Student: The target is Virion associated protein, with the sequence: MLGIVQKTATEQLDYDIDFARWMPDGDVLQGAGVAITPDDGTLASPAYEIDGTVVKVWLAGGTAGASYNVDVTVATAAGRIKETCFKIRVRSC

The starting nanobody is: EVQLVESGGGLVQAGGSLRLSCAASGFTFSKSDMGWYRQAPGKQRVVVASISFSGWTTYANSVKGRFTISRDNAKNTVYLQMNSLKPEDTAVYYCARFIVTRGSRYASWGQGTQVTVSS

Modelled complex:
Amino acid sequence: MLGIVQKTATEQLDYDIDFARWMPDGDVLQGAGVAITPDDGTLASPAYEIDGTVVKVWLAGGTAGASYNVDVTVATAAGRIKETCFKIRVRSC
Amino acid sequence: EVQLVESGGGLVQAGGSLRLSCAASGFTFSKSDMGWYRQAPGKQRVVVASISFSGWTTYANSVKGRFTISRDNAKNTVYLQMNSLKPEDTAVYYCARFIVTRGSRYASWGQGTQVTVSS
Repeated sequence: MLGIVQKTATEQLDYDIDFARWMPDGDVLQGAGVAITPDDGTLASPAYEIDGTVVKVWLAGGTAGASYNVDVTVATAAGRIKETCFKIRVRSC
Repeated sequence: EVQLVESGGGLVQAGGSLRLSCAASGFTFSKSDMGWYRQAPGKQRVVVASISFSGWTTYANSVKGRFTISRDNAKNTVYLQMNSLKPEDTAVYYCARFIVTRGSRYASWGQGTQVTVSS
């Protein structure tokens, strides 16, 4: 669980979220969606990757001095939907 | 209106290969996650392979190393290359557009194409 993380506005960084504690044996992650609040048009997620129970979320941009909630939703082959969130603070270098 | 049209199914002997295609329209293909699902007689529709809008791929364990999903954003088309086919791969194969959003998952489906693998 990520809680609160930081980046500068010019960094593009990956953030891993492990869903293993939620996932029963035999189920697999199938897809993910990322929502960012507030949507000021500057912070974006250009990609995500799935490796086993871990979703890697890439984040780029953001306004220096701003904080955002990043909501990550995953869907599984068995039809489960799980949502988690973390906060990102965009700092000056 | 979302349209997904599968093609390339047919009858093939075990050990053979097929390439499925899915022509997509009615949505922004380059920003959409896509996948292939299959449904064998009397069974639930299950995932075979998926490909994210940015090109990240995942595969069911039963097809890893044998199947390859790919996409061509210029042609709004997703493909499934199926090699080393086995009789247990026999199913109707569906192309899907996949959306995961807060608290929900949505899929749009094609009509399906039959793949039959004889022993």

Tutor: All structures and outcomes here are computed predictions, with no experiment to confirm them.

Student: What does T101→H do in the binder's CDR3?

Tutor: T101 has no assignable contacts, since the starting design lacks a reliable pose. The replacement is predicted to impair binding. The variant's placement is also uncertain, so contacts cannot say why.

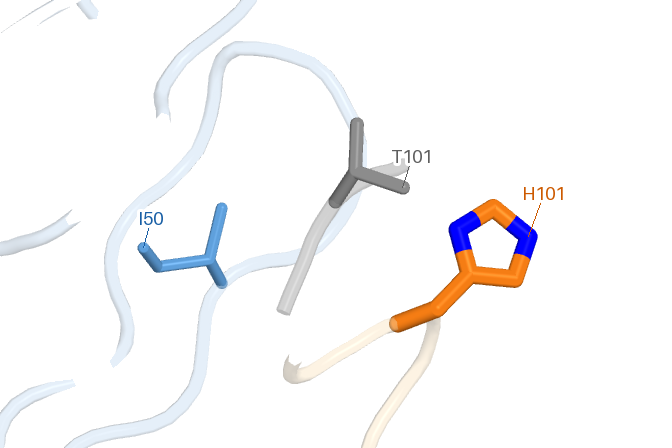
Overlay of T101→H near target I50, with the old side chain gray, the new one orange and target residues blue. In every panel, a dashed line is a polar contact in that particular model; only those that persist from model to model count as bonds in the text.

Student: How about D33→N in CDR1 with W56→K in CDR2?

Tutor: Their original partners are equally unknown. Computed binding goes down. There is still no dependable pose, and neither replacement can be blamed individually.

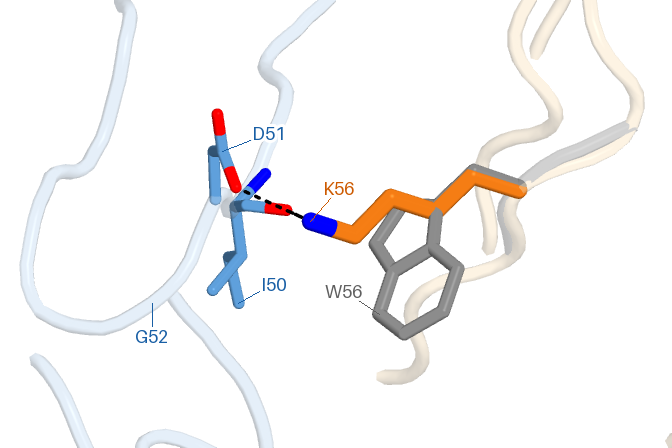
Overlay of W56→K with target I50, D51 and G52.

Student: And R105→L in CDR3?

Tutor: R105 cannot be placed against the target either. This variant is predicted to bind far more tightly and becomes the parent. A clear pose emerges, with L105 against target A75. That small nonpolar side chain probably suits leucine better than charged arginine.

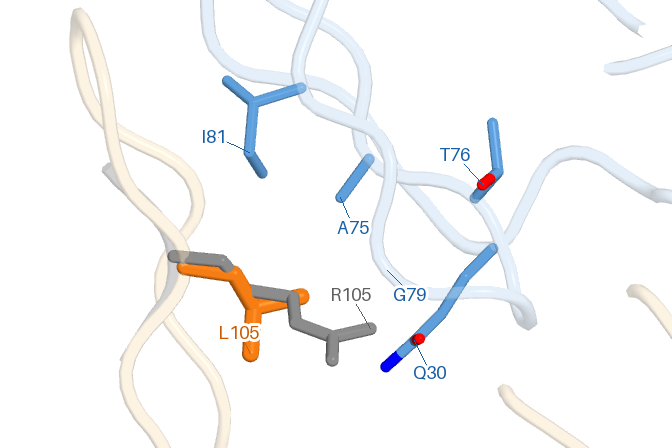
R105→L with target Q30, A75, T76, G79 and I81.

Student: What happens with F98→R in the same loop?

Tutor: F98 rests against target Q30. Predicted binding is much weaker with arginine, and the pose becomes uncertain. A flexible, charged chain may fail to supply the ring's packing or its support for the loop.

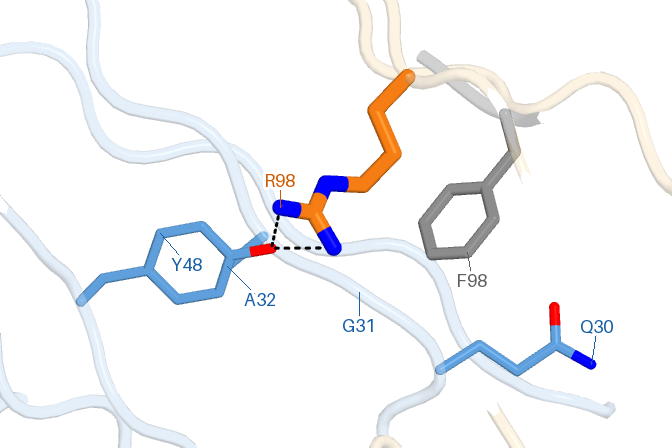
F98→R with target Q30, G31, A32 and Y48.

Student: What about F53→W in CDR2?

Tutor: F53 lies against target P46, A47 and Y48. Computed binding drops sharply, leaving no reliable pose. Tryptophan is also aromatic, but its double ring may be too large for this patch.

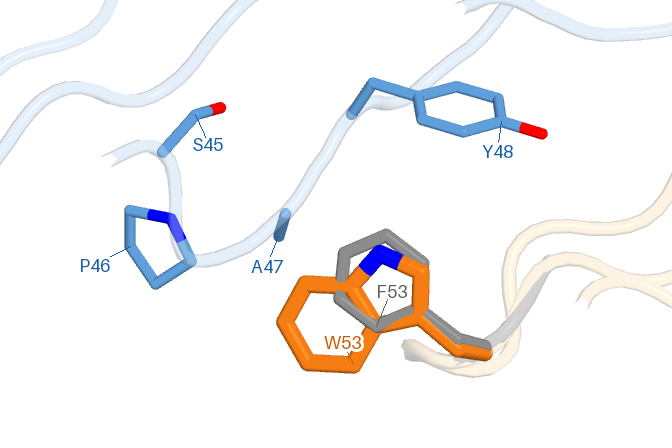
Overlay of F53→W with target S45, P46, A47 and Y48.

Student: How do S54→R and Y59→F fare together in CDR2?

Tutor: S54 contacts target A47, while Y59 grazes target V28. The pair is expected to reduce affinity greatly, and the binder has no settled placement. Arginine might crowd target A47, but this round cannot separate that from losing the tyrosine hydroxyl.

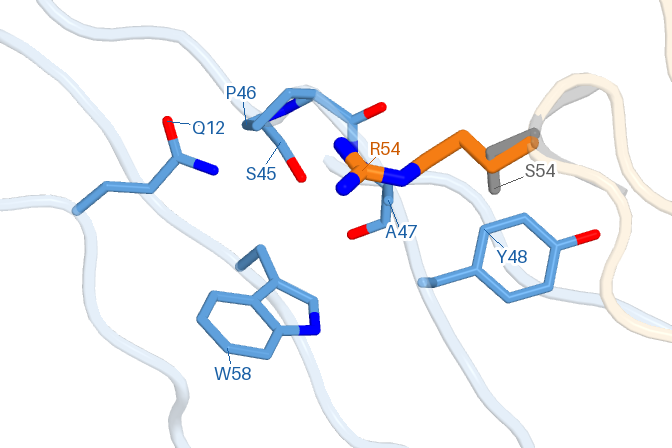
Overlay of S54→R with target residues including S45, P46, A47 and Y48.

Student: What does S52→R do nearby?

Tutor: S52 sits against target Y48. Predicted binding is weaker. Arginine only brushes target S45 through Y48, and the pose shifts. Binder D33 loses its hydrogen bond and packing with target Y48, binder Y37 moves its bond to the backbone of target Q30, and binder Q44 gains one to the backbone of target G26. The extra bulk probably displaces the binder.

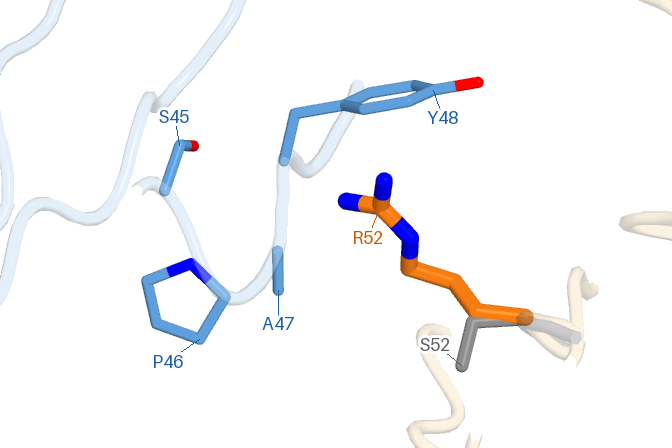
Overlay of S52→R with target S45, P46, A47 and Y48.

Student: And the opposite charge, S52→D?

Tutor: Again the parent's serine meets target Y48. Aspartate is predicted to impair binding severely, with no trustworthy pose. Since both charges lose, this spot seems to prefer something small and neutral.

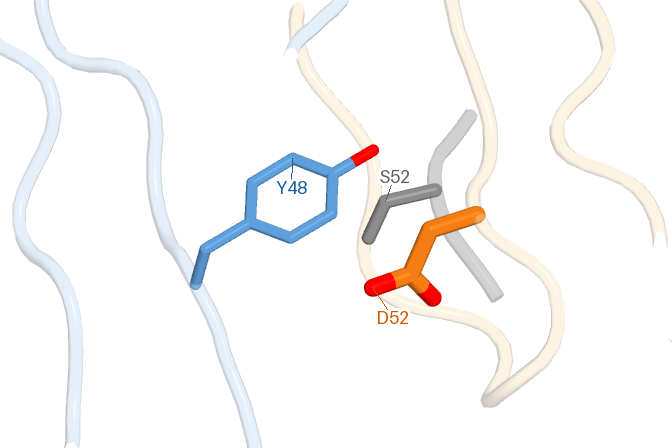
S52→D with target Y48.

Student: What comes of W56→Y in CDR2?

Tutor: W56 lies against target E49 and I50 and hydrogen-bonds to the latter's backbone. Computed binding goes down. Tyrosine keeps those contacts, so they don't explain the loss, though its smaller ring may cover less surface.

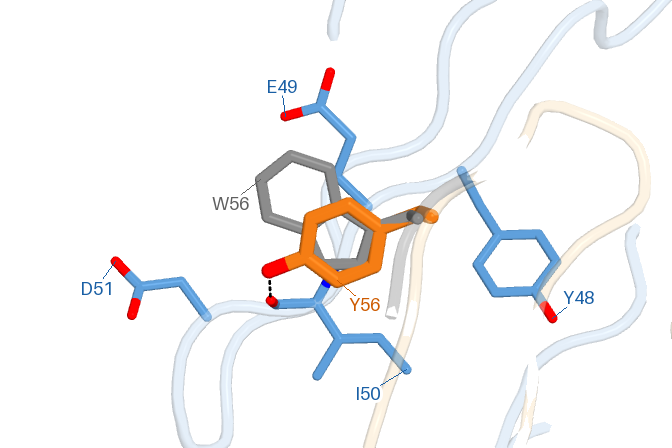
W56→Y with target Y48, E49, I50 and D51.

Student: How does V100→I in CDR3 turn out?

Tutor: V100 contacts target G31, A32, T73, V74 and A75. Isoleucine is expected to enhance affinity, and it joins L105 in the parent. It reaches target G33 and leaves V74; its extra carbon plausibly fills space above these small strand residues.

Neighbors adjust too. Binder R102 trades salt bridges with target D71 and E83 for contact with target A35 and hydrogen bonds to target T37 and T73. Binder F98 comes off target Q30.

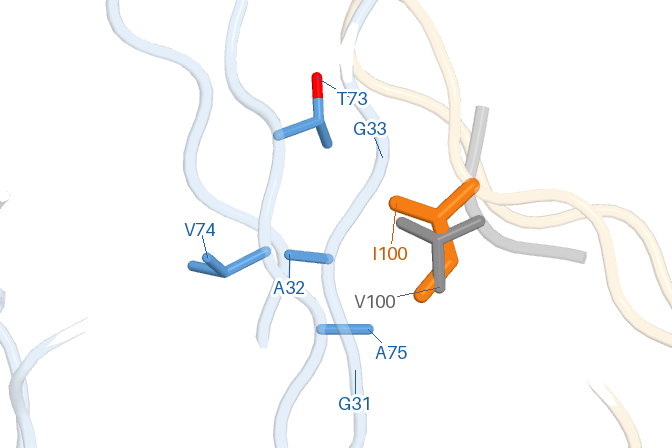
V100→I with target G31, A32, G33, T73, V74 and A75.

Student: Then what about I100→M?

Tutor: I100 covers target G31, A32, G33, T73 and A75. The methionine variant is predicted to bind much more weakly. It misses target G33, and binder V47 loses contact with target Q30. A compact, branched side chain probably fits better than a long, flexible one.

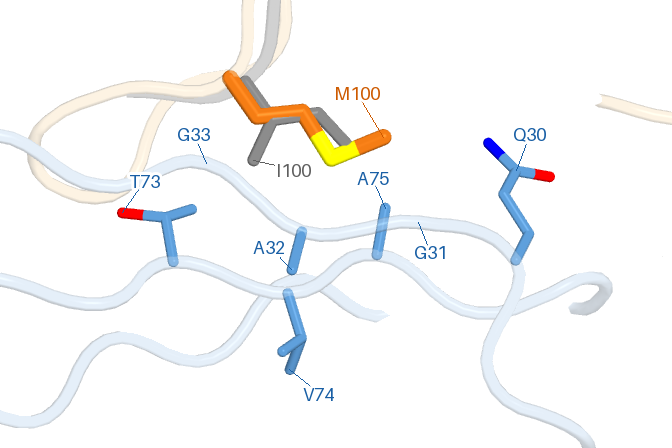
I100→M with target Q30 through G33 and T73 through A75.

Student: What if T101→H comes with A107→H, both in CDR3?

Tutor: T101 lightly touches target A35 and T73, while A107 has no consistent partner. Computed binding goes up, and both histidines enter the parent. H101 keeps the same faint contacts, H107 grazes target Q30, and binder R102 loses its backbone hydrogen bond to target T73. This hardly explains the gain. T101→H lost alone on a different parent, so neither histidine can take sole credit.

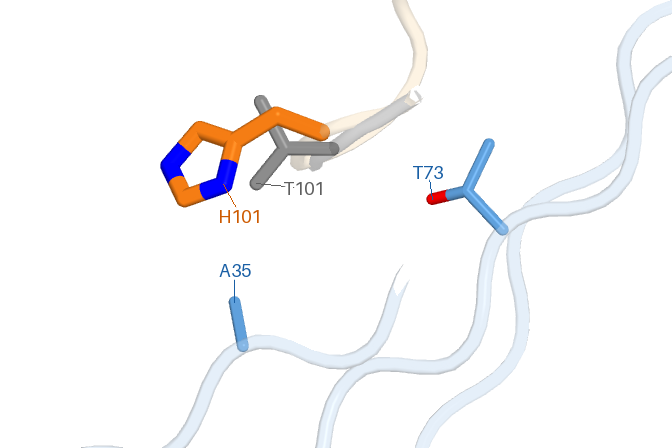
T101→H with target A35 and T73.

Student: How about S50→R in CDR2 with I100→V?

Tutor: Binder S50 hydrogen-bonds to the backbone of target Q30, and I100 covers the patch around target A32 and T73. Predicted binding is far weaker, with no clear pose. Arginine may not fit where serine does, but the pair also undoes an earlier gain.

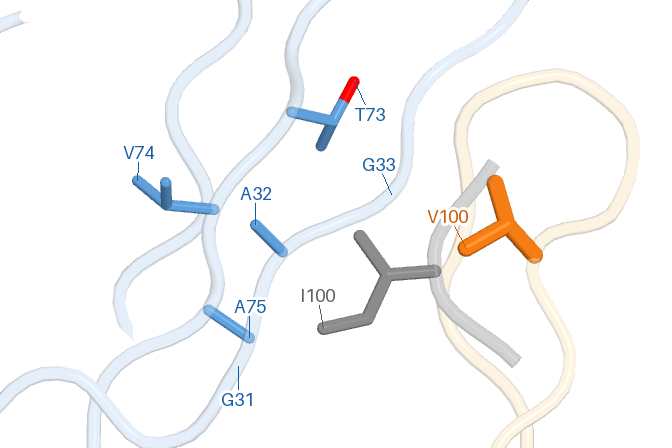
Overlay of I100→V with target G31 through G33 and T73 through A75.

Student: What does S104→N do in CDR3?

Tutor: S104 just skims target T73 and I81. Computed binding is essentially unchanged, so the parent keeps serine. Asparagine makes the same glancing contacts, suggesting a peripheral position.

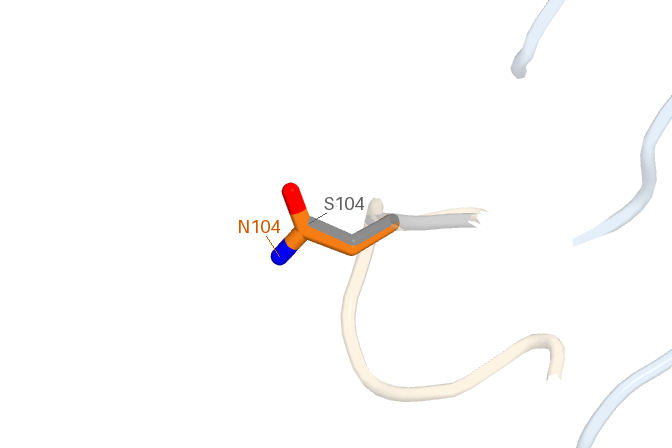
S104→N, with no target residue near enough to be drawn.

Student: And S54→G in CDR2?

Tutor: S54 rests on target A47. Glycine is expected to reduce affinity. It makes no lasting target contact, so removing the side chain probably costs packing and may loosen the loop.

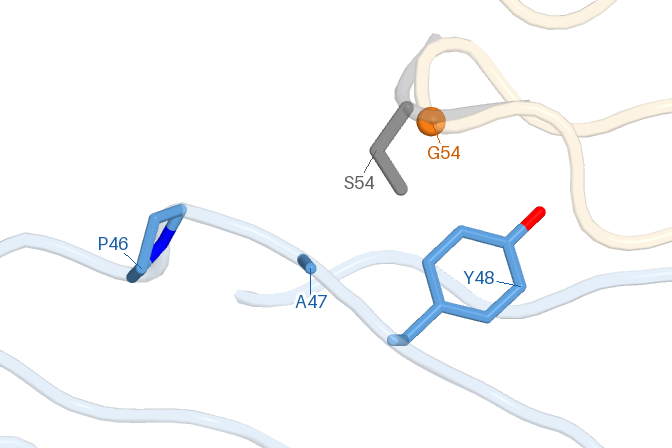
S54→G with target P46, A47 and Y48.

Student: What follows from S50→H with S104→G?

Tutor: S50 bonds to the backbone of target Q30, and S104 brushes target T73 and I81. Computed binding falls steeply. H50 keeps the bond and presses against target Q30, while G104 grazes only target I81. Binder Y37 and T58 lose their hydrogen bonds to target Q30, and binder V47 leaves target A77, although W56 and I100 gain some packing. Histidine may crowd this network, but glycine could contribute too.

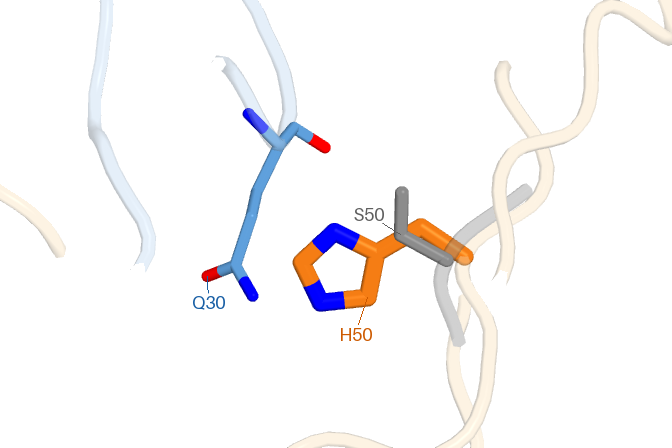
S50→H with target Q30.

Student: How does D33→A in CDR1 fare?

Tutor: Binder D33 lies against target Y48 and hydrogen-bonds to it. Alanine is predicted to impair binding greatly, and the pose is no longer dependable. Its methyl group cannot accept a hydrogen bond, which suggests that the aspartate anchors the tyrosine.

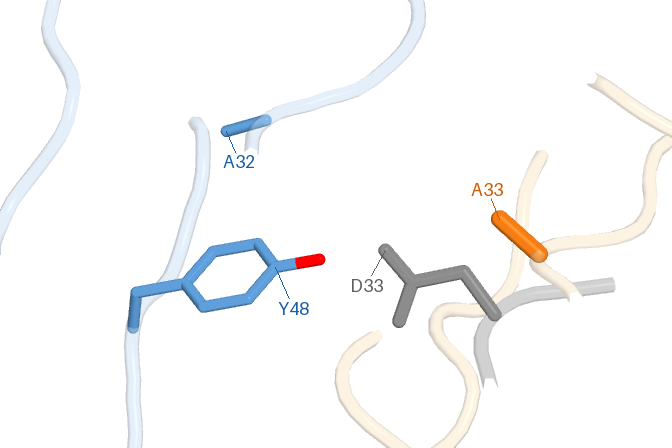
D33→A with target A32 and Y48.

Student: What about W56→Y with I100→V?

Tutor: W56 meets target E49 and I50, while I100 spans target G31 through G33, T73 and A75. The pair is predicted to bind much more weakly. Y56 retains tryptophan's contacts, V100 loses target G31 and A75 but gains V74, and binder R102 regains its backbone bond to target T73. Each smaller residue fares worse separately in earlier rounds, so their costs plausibly combine.

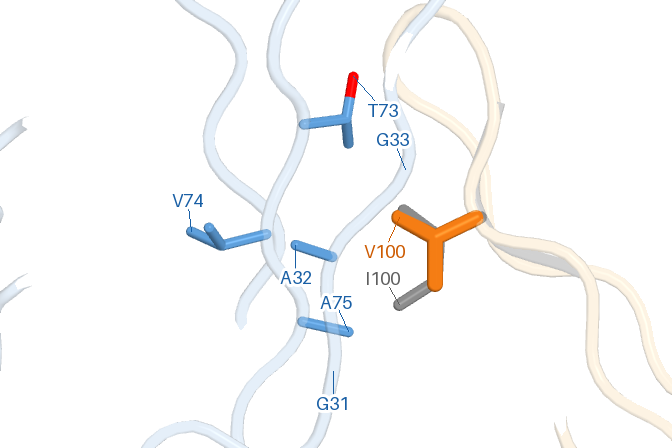
I100→V with target G31 through G33 and T73 through A75.

Student: Which design is best overall?

Tutor: The one carrying R105→L, V100→I, T101→H and A107→H. It has a confident modelled interface and is predicted to bind far more tightly than the start.

Its sequence is: EVQLVESGGGLVQAGGSLRLSCAASGFTFSKSDMGWYRQAPGKQRVVVASISFSGWTTYANSVKGRFTISRDNAKNTVYLQMNSLKPEDTAVYYCARFIIHRGSLYHSWGQGTQVTVSS

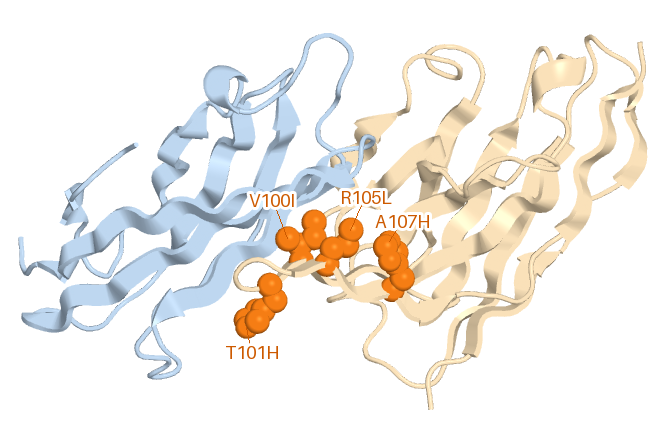
The whole final complex, with the target pale blue, the binder pale orange and side chains that differ from the start as orange spheres.

Student: So what does this target want from a binder?

Tutor: Along target P46 through I50, the predictions favor a binder with a hydrogen-bonding aspartate at 33, small neutral serines at 52 and 54, phenylalanine at 53 and tryptophan at 56. Around target Q30, they favor hydrogen bonds from binder Y37, S50 and T58, with V47 packed alongside.

In CDR3, they favor branched, nonpolar isoleucine at 100 over the target's small strand residues, while binder R102 and G103 add hydrogen bonds. Leucine at 105 brings the largest predicted gain, though it is not among the final design's main contacts. The histidines at 101 and 107 are supported only as a pair.

The predictions argue against charge at binder position 52, arginine at 98 or 105, alanine at 33, glycine at 54, methionine at 100 and probably bulk at 50. Even the aromatic swaps at 53 and 56 lower computed binding, so shape appears to matter as much as chemical class.